# A nanobody against a cyanobacterial nucleotidyl transferase domain protein

The starting design is a 122-residue nanobody (VHH) modelled against a polymerase nucleotidyl transferase domain-containing protein from Cyanobacteriota. The target sequence may cover just one domain of that protein. All structures and binding outcomes here come from prediction, not measurement.

Target: MNEQILNRLDISPLKLTNFCQENYILELSVFGSVLRDDFTKISDIDILVIFDPQIKLSLMDLVGIQYKLEEKIGRKVDLIEKRSIENSHNWIRRKNILETAQIIYQESFFMR

Starting design: QVQLVESGGGLVQAGGSLRLSCAASGRTSSIRLMGWFRQAPGKERDIVAAIFWGDGRTYYADSVKGRFTISRDNAKNTVYLQMNSLKPEDTAVYYCNANVKSGSSVLGEDSWGQGTQVTVSS

The predicted pose of the binder on its target:
């Protein structure tokens, strides 16, 4: 449980959980400045998500989900699907993001 | 399905302006949002701007804020992208997109135009 990160996002664990469940998110991670000392009140939030693979999402669905998250957090969000980064030919960007990202929501937290 | 017809691309000098249009036809009552993406050579297709069909709220990529304006004409099911103060880095193929409500999902399906080239020289 990453209390410092959730505090920086200004979102309760319950609100984050509800958002992820409503939007077919299996895992949500943060990376970038939110994890560093240079994070400010005006910094954007860099987010990686894994969606339910049985749900076909369009690129515009991602725009809609990003926008809803921005409304709940009150900050700009850069939302990226983690699997698209894992398949990126830009191996430097792939390595840097995947090695630094911190998971703050995972569906496995809610066992059936 | 929704069909999209794009127009307005071309060659323009840096600092110039272009206006893209995208007319939607077919099952337009199911449109949730429409917008524009662009793809430069060797890069991924990126969002430029979007407009929500219900309330008219707009979204812009940071790189185009203050220079580009998305608007719509609901009677014509058409979206416009006014591109001002164009820079060479705006050079790309611009794609219109309509996100349409799917019957079994709260998420939609994307329909794409064929793309229109915008080239900004200088």
């Amino acid at each position: 449980m990453n209390e410092q990160i959730l505090n920086r996002l200004d979102i309760s664990p319950l609100k984050l959980t509800n958002f992820c469940q409503e939007n077919y998110i299996l895992e949500l991670s943060v990376f970038g400045s939110v994890l560093r000392d240079d994070f400010t009140k005006i910094s954007d939030i860099d987010i990686l998500v894994i969606f339910d693979p049985q749900i076909k999402l369009s690129l515009m669905d991602l725009v809609g989900i990003q926008y809803k998250l921005e409304e709940k957090i009150g900050r700009k969000v850069d939302l990226i699907e983690k699997r698209s980064i894992e398949n990126s030919h830009n191996w430097i960007r792939r390595k840097n993001i995947l090695e630094t990202a911190q998971i703050i929501y995972q569906e496995s937290f809610f066992m059936r | 399905q929704v069909q999209l017809v794009e127009s307005g691309g071309g060659l323009v000098q840096a600092g110039g302006s272009l206006r893209l249009s995208c007319a939607a036809s077919g099952r337009t009552s199911s449109i949730r949002l429409m917008g524009w993406f662009r793809q430069a050579p060797g890069k991924e297709r990126d969002i430029v701007a979007a407009i929500f069909w219900g309330d008219g709220r707009t979204y812009y990529a940071d790189s185009v804020k203050g220079r580009f304006t998305i608007s719509r004409d609901n009677a014509k099911n058409t979206v416009y992208l006014q591109m001002n103060s164009l820079k060479p880095e705006d050079t790309a193929v611009y794609y219109c997109n309509a996100n349409v409500k799917s019957g079994s999902s709260v998420l939609g399906e994307d329909s794409w135009g064929q793309g229109t080239q915008v080239t900004v020289s200088s």

Numbering runs sequentially along each chain, without an antibody scheme. The nanobody sits along the target helix that includes Leu59 to Glu71. Its framework residues Phe37, Ile47 and Trp112 cover target Leu59, Met60 and Val63, while CDR2 reaches target Tyr67. CDR1 and CDR3 meet around target Met60 and Asp61, and CDR3 also contacts target Ser58 and extends toward target Tyr24.

## CDR1 and CDR3 around target Met60

Trial 1, L33F/M34L, is predicted to weaken binding relative to the starting design. Binder Leu33 rests against target Met60, which binder Met34 only grazes. The variant cannot be placed reliably, so its contacts are unknown. A phenyl ring may crowd the target methionine, but the two mutations are not tested separately.

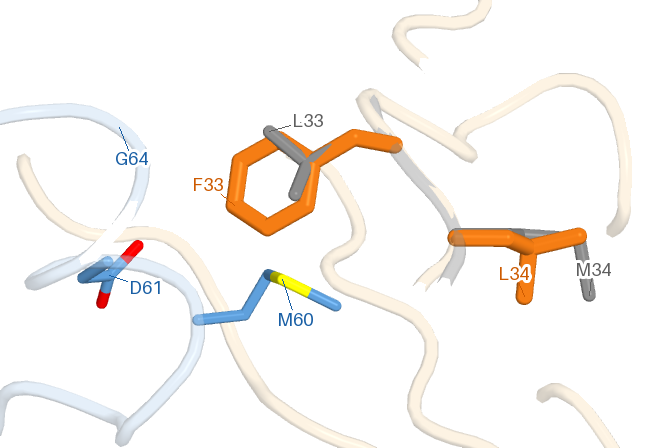
L33F/M34L overlaid on the earlier pose near target Met60, Asp61 and Gly64, with old side chains in gray, new ones in orange and target residues in blue. Only one of the repeated predictions is pictured each time, with dashes for its possible hydrogen bonds; some don't hold up in repeat predictions, and the text doesn't count them.

Trial 2, N99Y/G108R, also gives a predicted loss, leaving the starting design as the current lead. Binder Asn99 hydrogen-bonds to target Ser58 and Asp61 and lies against target Met60, while binder Gly108 makes a backbone hydrogen bond to target Asp61. No dependable pose emerges for the variant, and the larger side chains plausibly do not fit this close polar network.

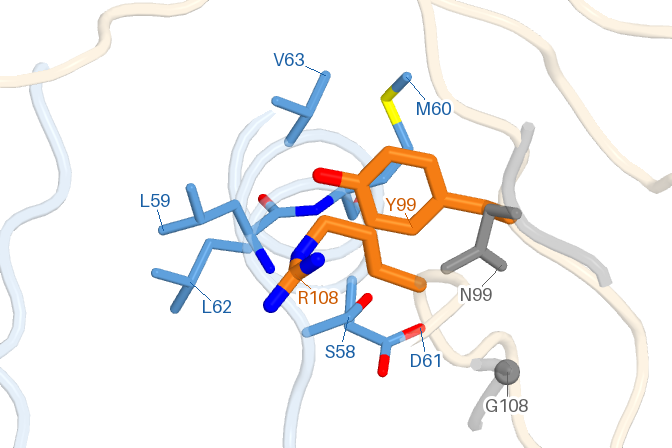
N99Y/G108R superimposed on the earlier pose, beside target residues Ser58 through Val63.

## The edges at target Tyr67 and Tyr24

In trial 3, R57G, computed binding goes up. Binder Arg57 lies against target Tyr67, hydrogen-bonds to it and forms a salt bridge with target Glu71, whereas glycine merely brushes the tyrosine. These lost contacts do not explain the gain, although glycine might let CDR2 settle more comfortably. The R57G variant becomes the current lead.

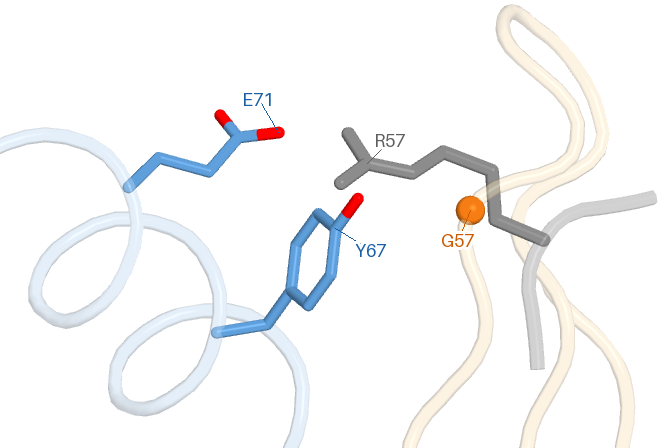
R57G with target Tyr67 and Glu71.

Trial 4, V106P, leaves predicted binding about the same. Binder Val106 sits against target Tyr24, while the proline makes only a glancing contact with target Glu22. The valine's packing therefore seems dispensable at this edge of the site. The mutation is not kept.

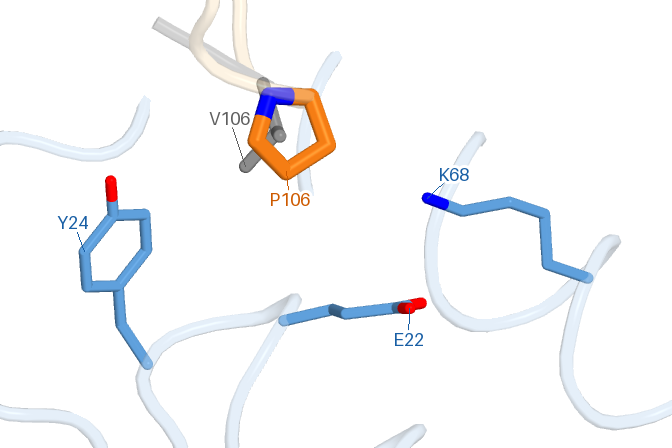
V106P with target Glu22, Tyr24 and Lys68.

## Target Ser58 to Asp61 and the flanking contacts

Trial 5, F52S/D110S, is predicted to diminish binding sharply. In the current lead, binder Phe52 covers target Gly64 and Tyr67. Binder Asp110 hydrogen-bonds to target Ser58 and the backbone of target Leu59 and Met60. A carboxylate suits the first turn of a helix, where backbone NH groups lack partners within the helix. Serine supplies neither the ring nor the charge, so either change could account for the loss. The variant has no reliable pose and is dropped.

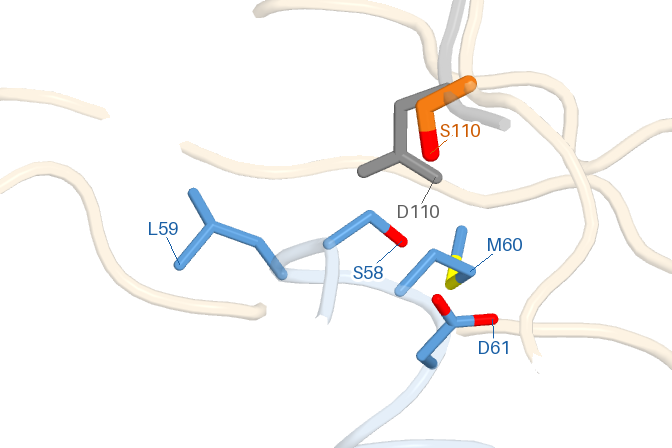
D110S overlaid on the earlier pose, with target Ser58, Leu59, Met60 and Asp61.

Trial 6, N99I/L107Q, brings a large predicted loss. Isoleucine cannot make the side-chain hydrogen bonds of binder Asn99. Glutamine puts a polar group where binder Leu107 nestles against target Tyr24, Leu57 and Asp61. Both are plausible causes, and the uncertain placement of the variant does not distinguish them. The current lead stays.

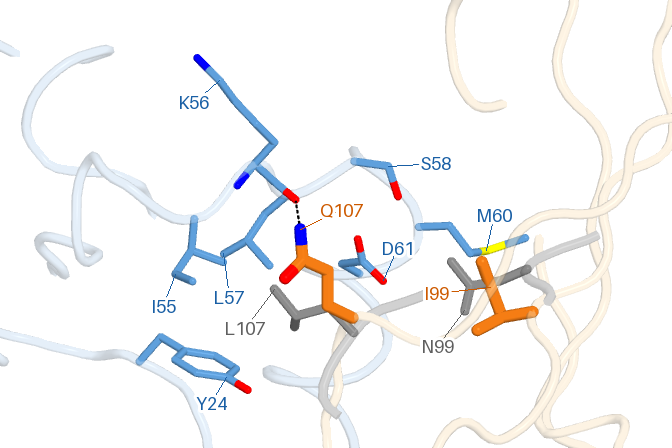
N99I/L107Q with target Tyr24, Leu57, Ser58, Met60 and Asp61 among the residues drawn.

With N99D alone in trial 7, computed binding goes down steeply, and the mutation is discarded. Aspartate is almost the same shape as asparagine, but it replaces a hydrogen-bond donor with a negative charge. Although the variant cannot be confidently positioned, the likely problem is that it cannot donate to target Asp61 and would repel it. Matching the size of binder Asn99 is evidently not enough.

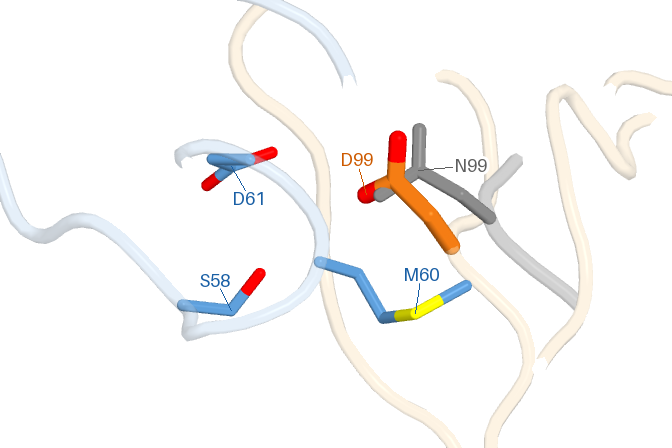
N99D beside target Ser58, Met60 and Asp61.

Trial 8, F52G/D110S, is predicted to weaken binding greatly and is set aside. As in trial 5, the binder gives up both the ring facing target Tyr67 and the carboxylate at the start of the helix, and no trustworthy pose results. The shared D110S is a suspect, but both trials also remove binder Phe52.

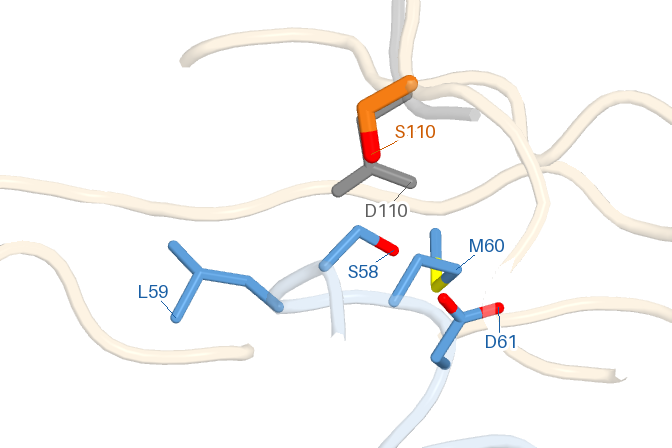
D110S placed on the earlier pose, next to target Ser58 through Asp61.

## The three CDRs across the site

Trial 9, G54S, makes no appreciable difference to computed binding. Neither glycine nor serine at this CDR2 position keeps a steady contact with the target, which probably explains why the added hydroxyl matters little. The current lead retains Gly54.

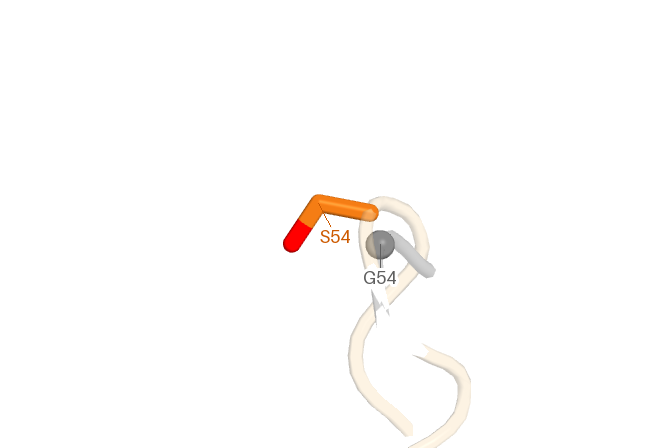
G54S, with no target residue near enough to be drawn.

Trial 10, L33I/N99L, is predicted to diminish binding and is not carried forward. Binder Ile33 packs against target Met60 as leucine does. Binder Leu99 touches target Met60 and Asp61, but the asparagine's hydrogen bonds to target Ser58 and Asp61 are gone. Nearby, binder Arg32 loses its salt bridge to target Asp61, and binder Asp110 loses its packing on target Met60 and its bond to that residue's backbone. This suggests that hydrophobic contact cannot replace the polar network, though a contribution from L33I cannot be excluded.

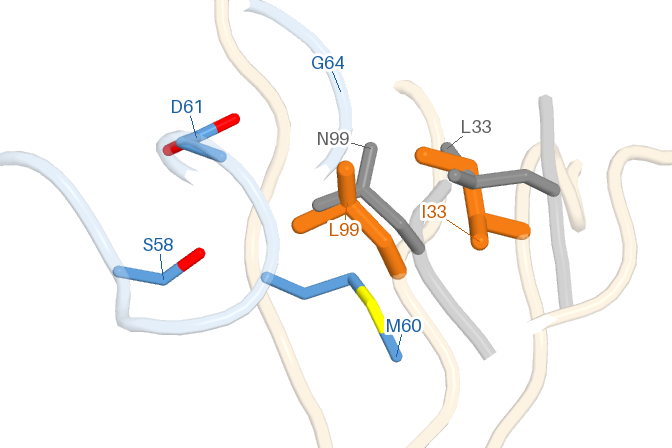
L33I/N99L with target Ser58, Met60, Asp61 and Gly64.

Trial 11, F52I/V106P, yields a predicted gain. Binder Ile52 keeps the contact with target Tyr67 but not the phenylalanine's contact with target Gly64. Binder Pro106 rests on target Tyr24, as valine does, and also reaches target Ile55. Since V106P alone is neutral on the same background in trial 4, the gain appears to need F52I, by itself or together with the proline. Both join R57G in the current lead.

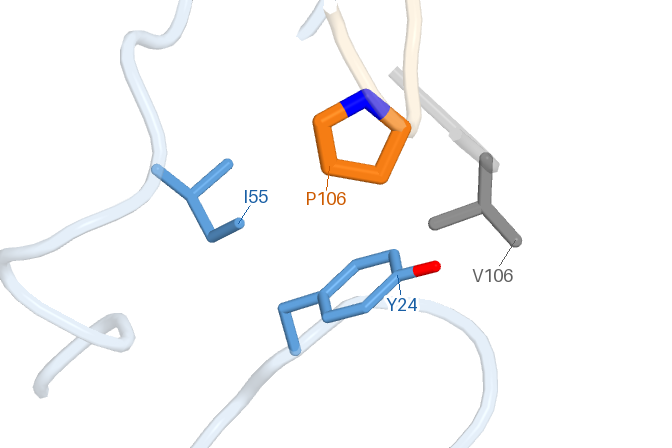
V106P with target Tyr24 and Ile55, the old binder overlaid on the new pose.

After S30G in trial 12, predicted binding is essentially unchanged. This CDR1 position has no persistent target contact with either residue, so there is presumably little to gain or lose. The current lead keeps Ser30.

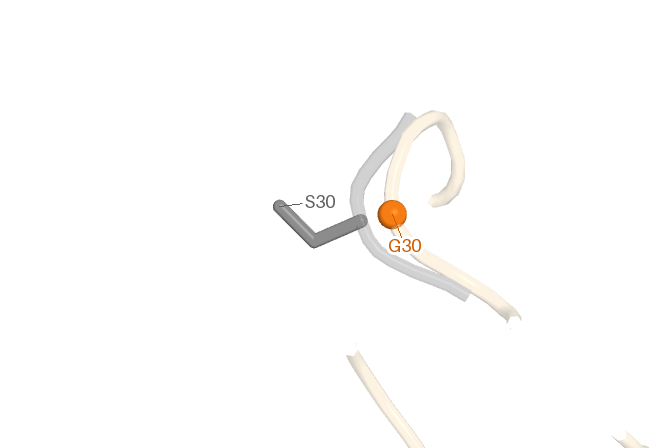
S30G, with no target residue within drawing range.

Trial 13, L33Q/I52F/Y59S/S105G, is predicted to strengthen binding. Binder Gln33 still lies against target Met60, and the restored Phe52 still meets target Tyr67. Binder Ser59 gives up the tyrosine's packing on target Val63 and its hydrogen bond to target Gln66. Binder position 105 trades a faint contact with target Lys56 for one with target Tyr24.

Meanwhile, the unmutated binder Asp55 gains packing and a hydrogen bond with target Tyr67. CDR2 may be rearranging around that ring, but no single mutation can be credited. The variant becomes the current lead, with all four changes carried forward.

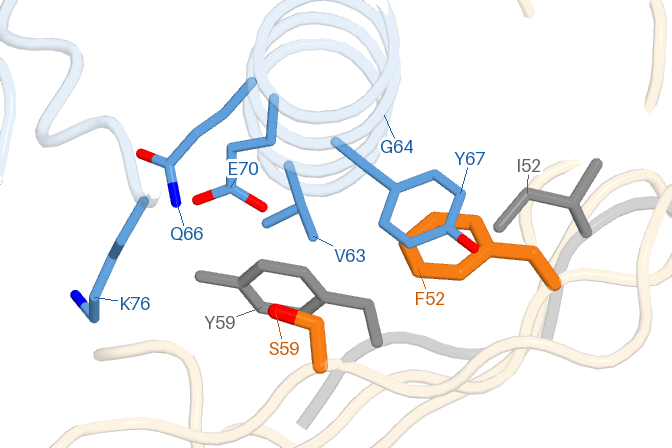
I52F/Y59S with target Val63, Gly64, Gln66, Tyr67, Glu70 and Lys76.

## CDR2 and CDR3 along the target helix

Trial 14, F52M/T58M/N99K/D110Q, produces a large predicted loss. In the current lead, binder Phe52 rests on target Tyr67 and binder Thr58 skims it, while binder Asn99 and Asp110 hold the start of the helix. Lysine and glutamine are longer than the residues they replace and alter the charge, so they may disrupt those hydrogen bonds. With four mutations and no reliable pose, the cause stays open, and none is kept.

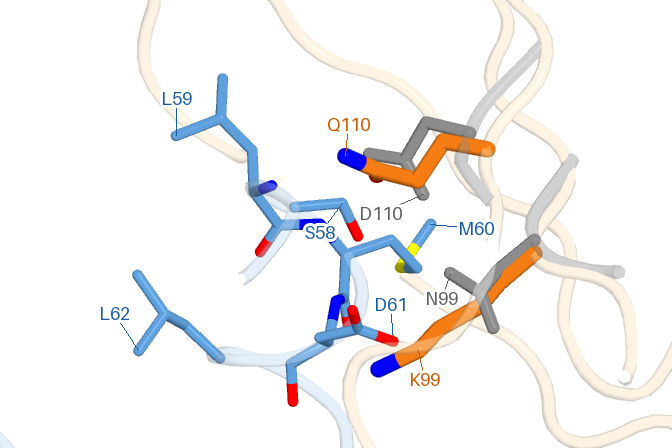
N99K/D110Q overlaid on the earlier pose, with target Ser58 through Leu62.

In trial 15, N99F, computed binding goes far down, so the current lead stands. The variant's placement is uncertain, but phenylalanine has no side-chain group to reproduce the hydrogen bonds to target Ser58 and Asp61, and its bulk may add strain. Like trial 7, this single mutation points to a specific need for the amide of binder Asn99.

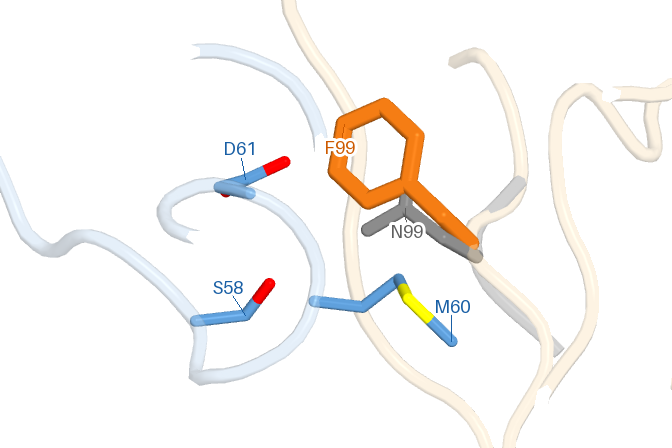
N99F superimposed on the earlier pose, near target Ser58, Met60 and Asp61.

Trial 16, F52E/G57L/T58Y/D110A, is predicted to weaken binding severely. Near target Tyr67, it swaps a hydrophobic ring for a charge and enlarges two binder residues that make only slight contact. Alanine at binder position 110 also removes the carboxylate that caps the target helix. Any of these could contribute, and the variant, which lacks a convincing pose, is dropped.

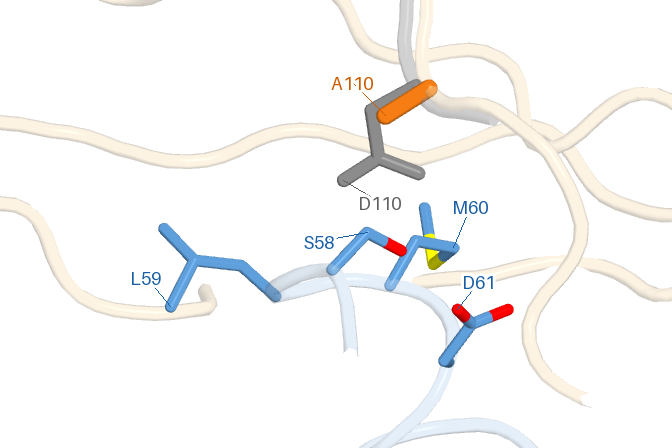
D110A laid over the earlier pose, with target Ser58, Leu59, Met60 and Asp61.

Trial 17, F52I/N99W, gives a steep predicted loss and is not adopted. No dependable pose is found. Binder Ile52 contacts target Tyr67 in the improved design of trial 11, so N99W is the likelier cause. A bulky indole is unlikely to reproduce the asparagine's bonds to target Ser58 and Asp61.

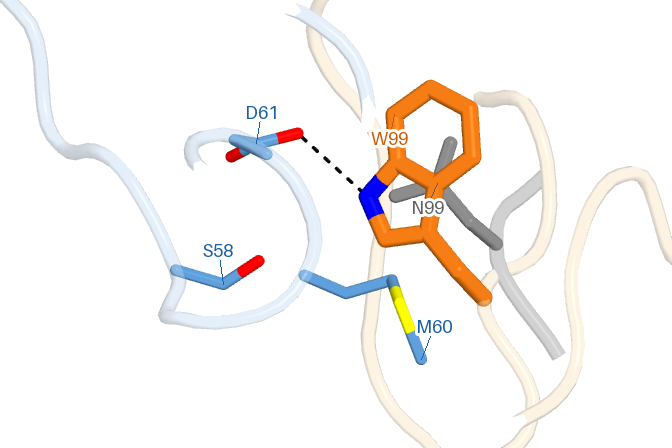
N99W with target Ser58, Met60 and Asp61.

## The whole interface

The best design is that of trial 13, which differs from the start by L33Q/R57G/Y59S/S105G/V106P. It shows a large predicted gain over the starting design, and its interface is modelled with moderate confidence.

Final design: QVQLVESGGGLVQAGGSLRLSCAASGRTSSIRQMGWFRQAPGKERDIVAAIFWGDGGTSYADSVKGRFTISRDNAKNTVYLQMNSLKPEDTAVYYCNANVKSGSGPLGEDSWGQGTQVTVSS

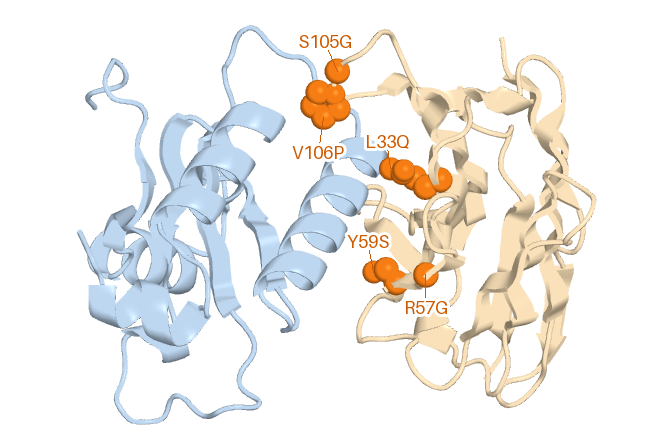
The final complex, with the target in pale blue, the binder in pale orange and side chains that differ from the start as orange spheres.

The predictions favor a precise polar fit at target Ser58 to Asp61. Binder position 99 needs a small neutral amide: every variant lacking Asn99 loses predicted binding, including the single mutants N99D and N99F. Avoid charged, aliphatic and aromatic replacements there. The helix-capping binder Asp110 also looks worth keeping, although it is only ever mutated alongside Phe52. Binder Arg32 and the Gly108 backbone complete the network at target Asp61.

Around this center, the models retain hydrophobic cover. Binder Phe37, Ile47, Ala50 and Trp112, none of them varied, lie over target Leu59, Met60 and Val63, and binder Leu107 meets target Tyr24, Ile55 and Leu57. Binder position 33 accepts leucine or glutamine against target Met60, and position 106 accepts valine or proline.

At target Tyr67, the predictions favor a substantial hydrophobic side chain at binder position 52, either phenylalanine or isoleucine. Small or charged residues there appear only in combinations with large predicted losses. Nearby binder positions can be small, with glycine favored over arginine at 57 and serine tolerated at 59, in a CDR2 that brings Asp55 against the target tyrosine.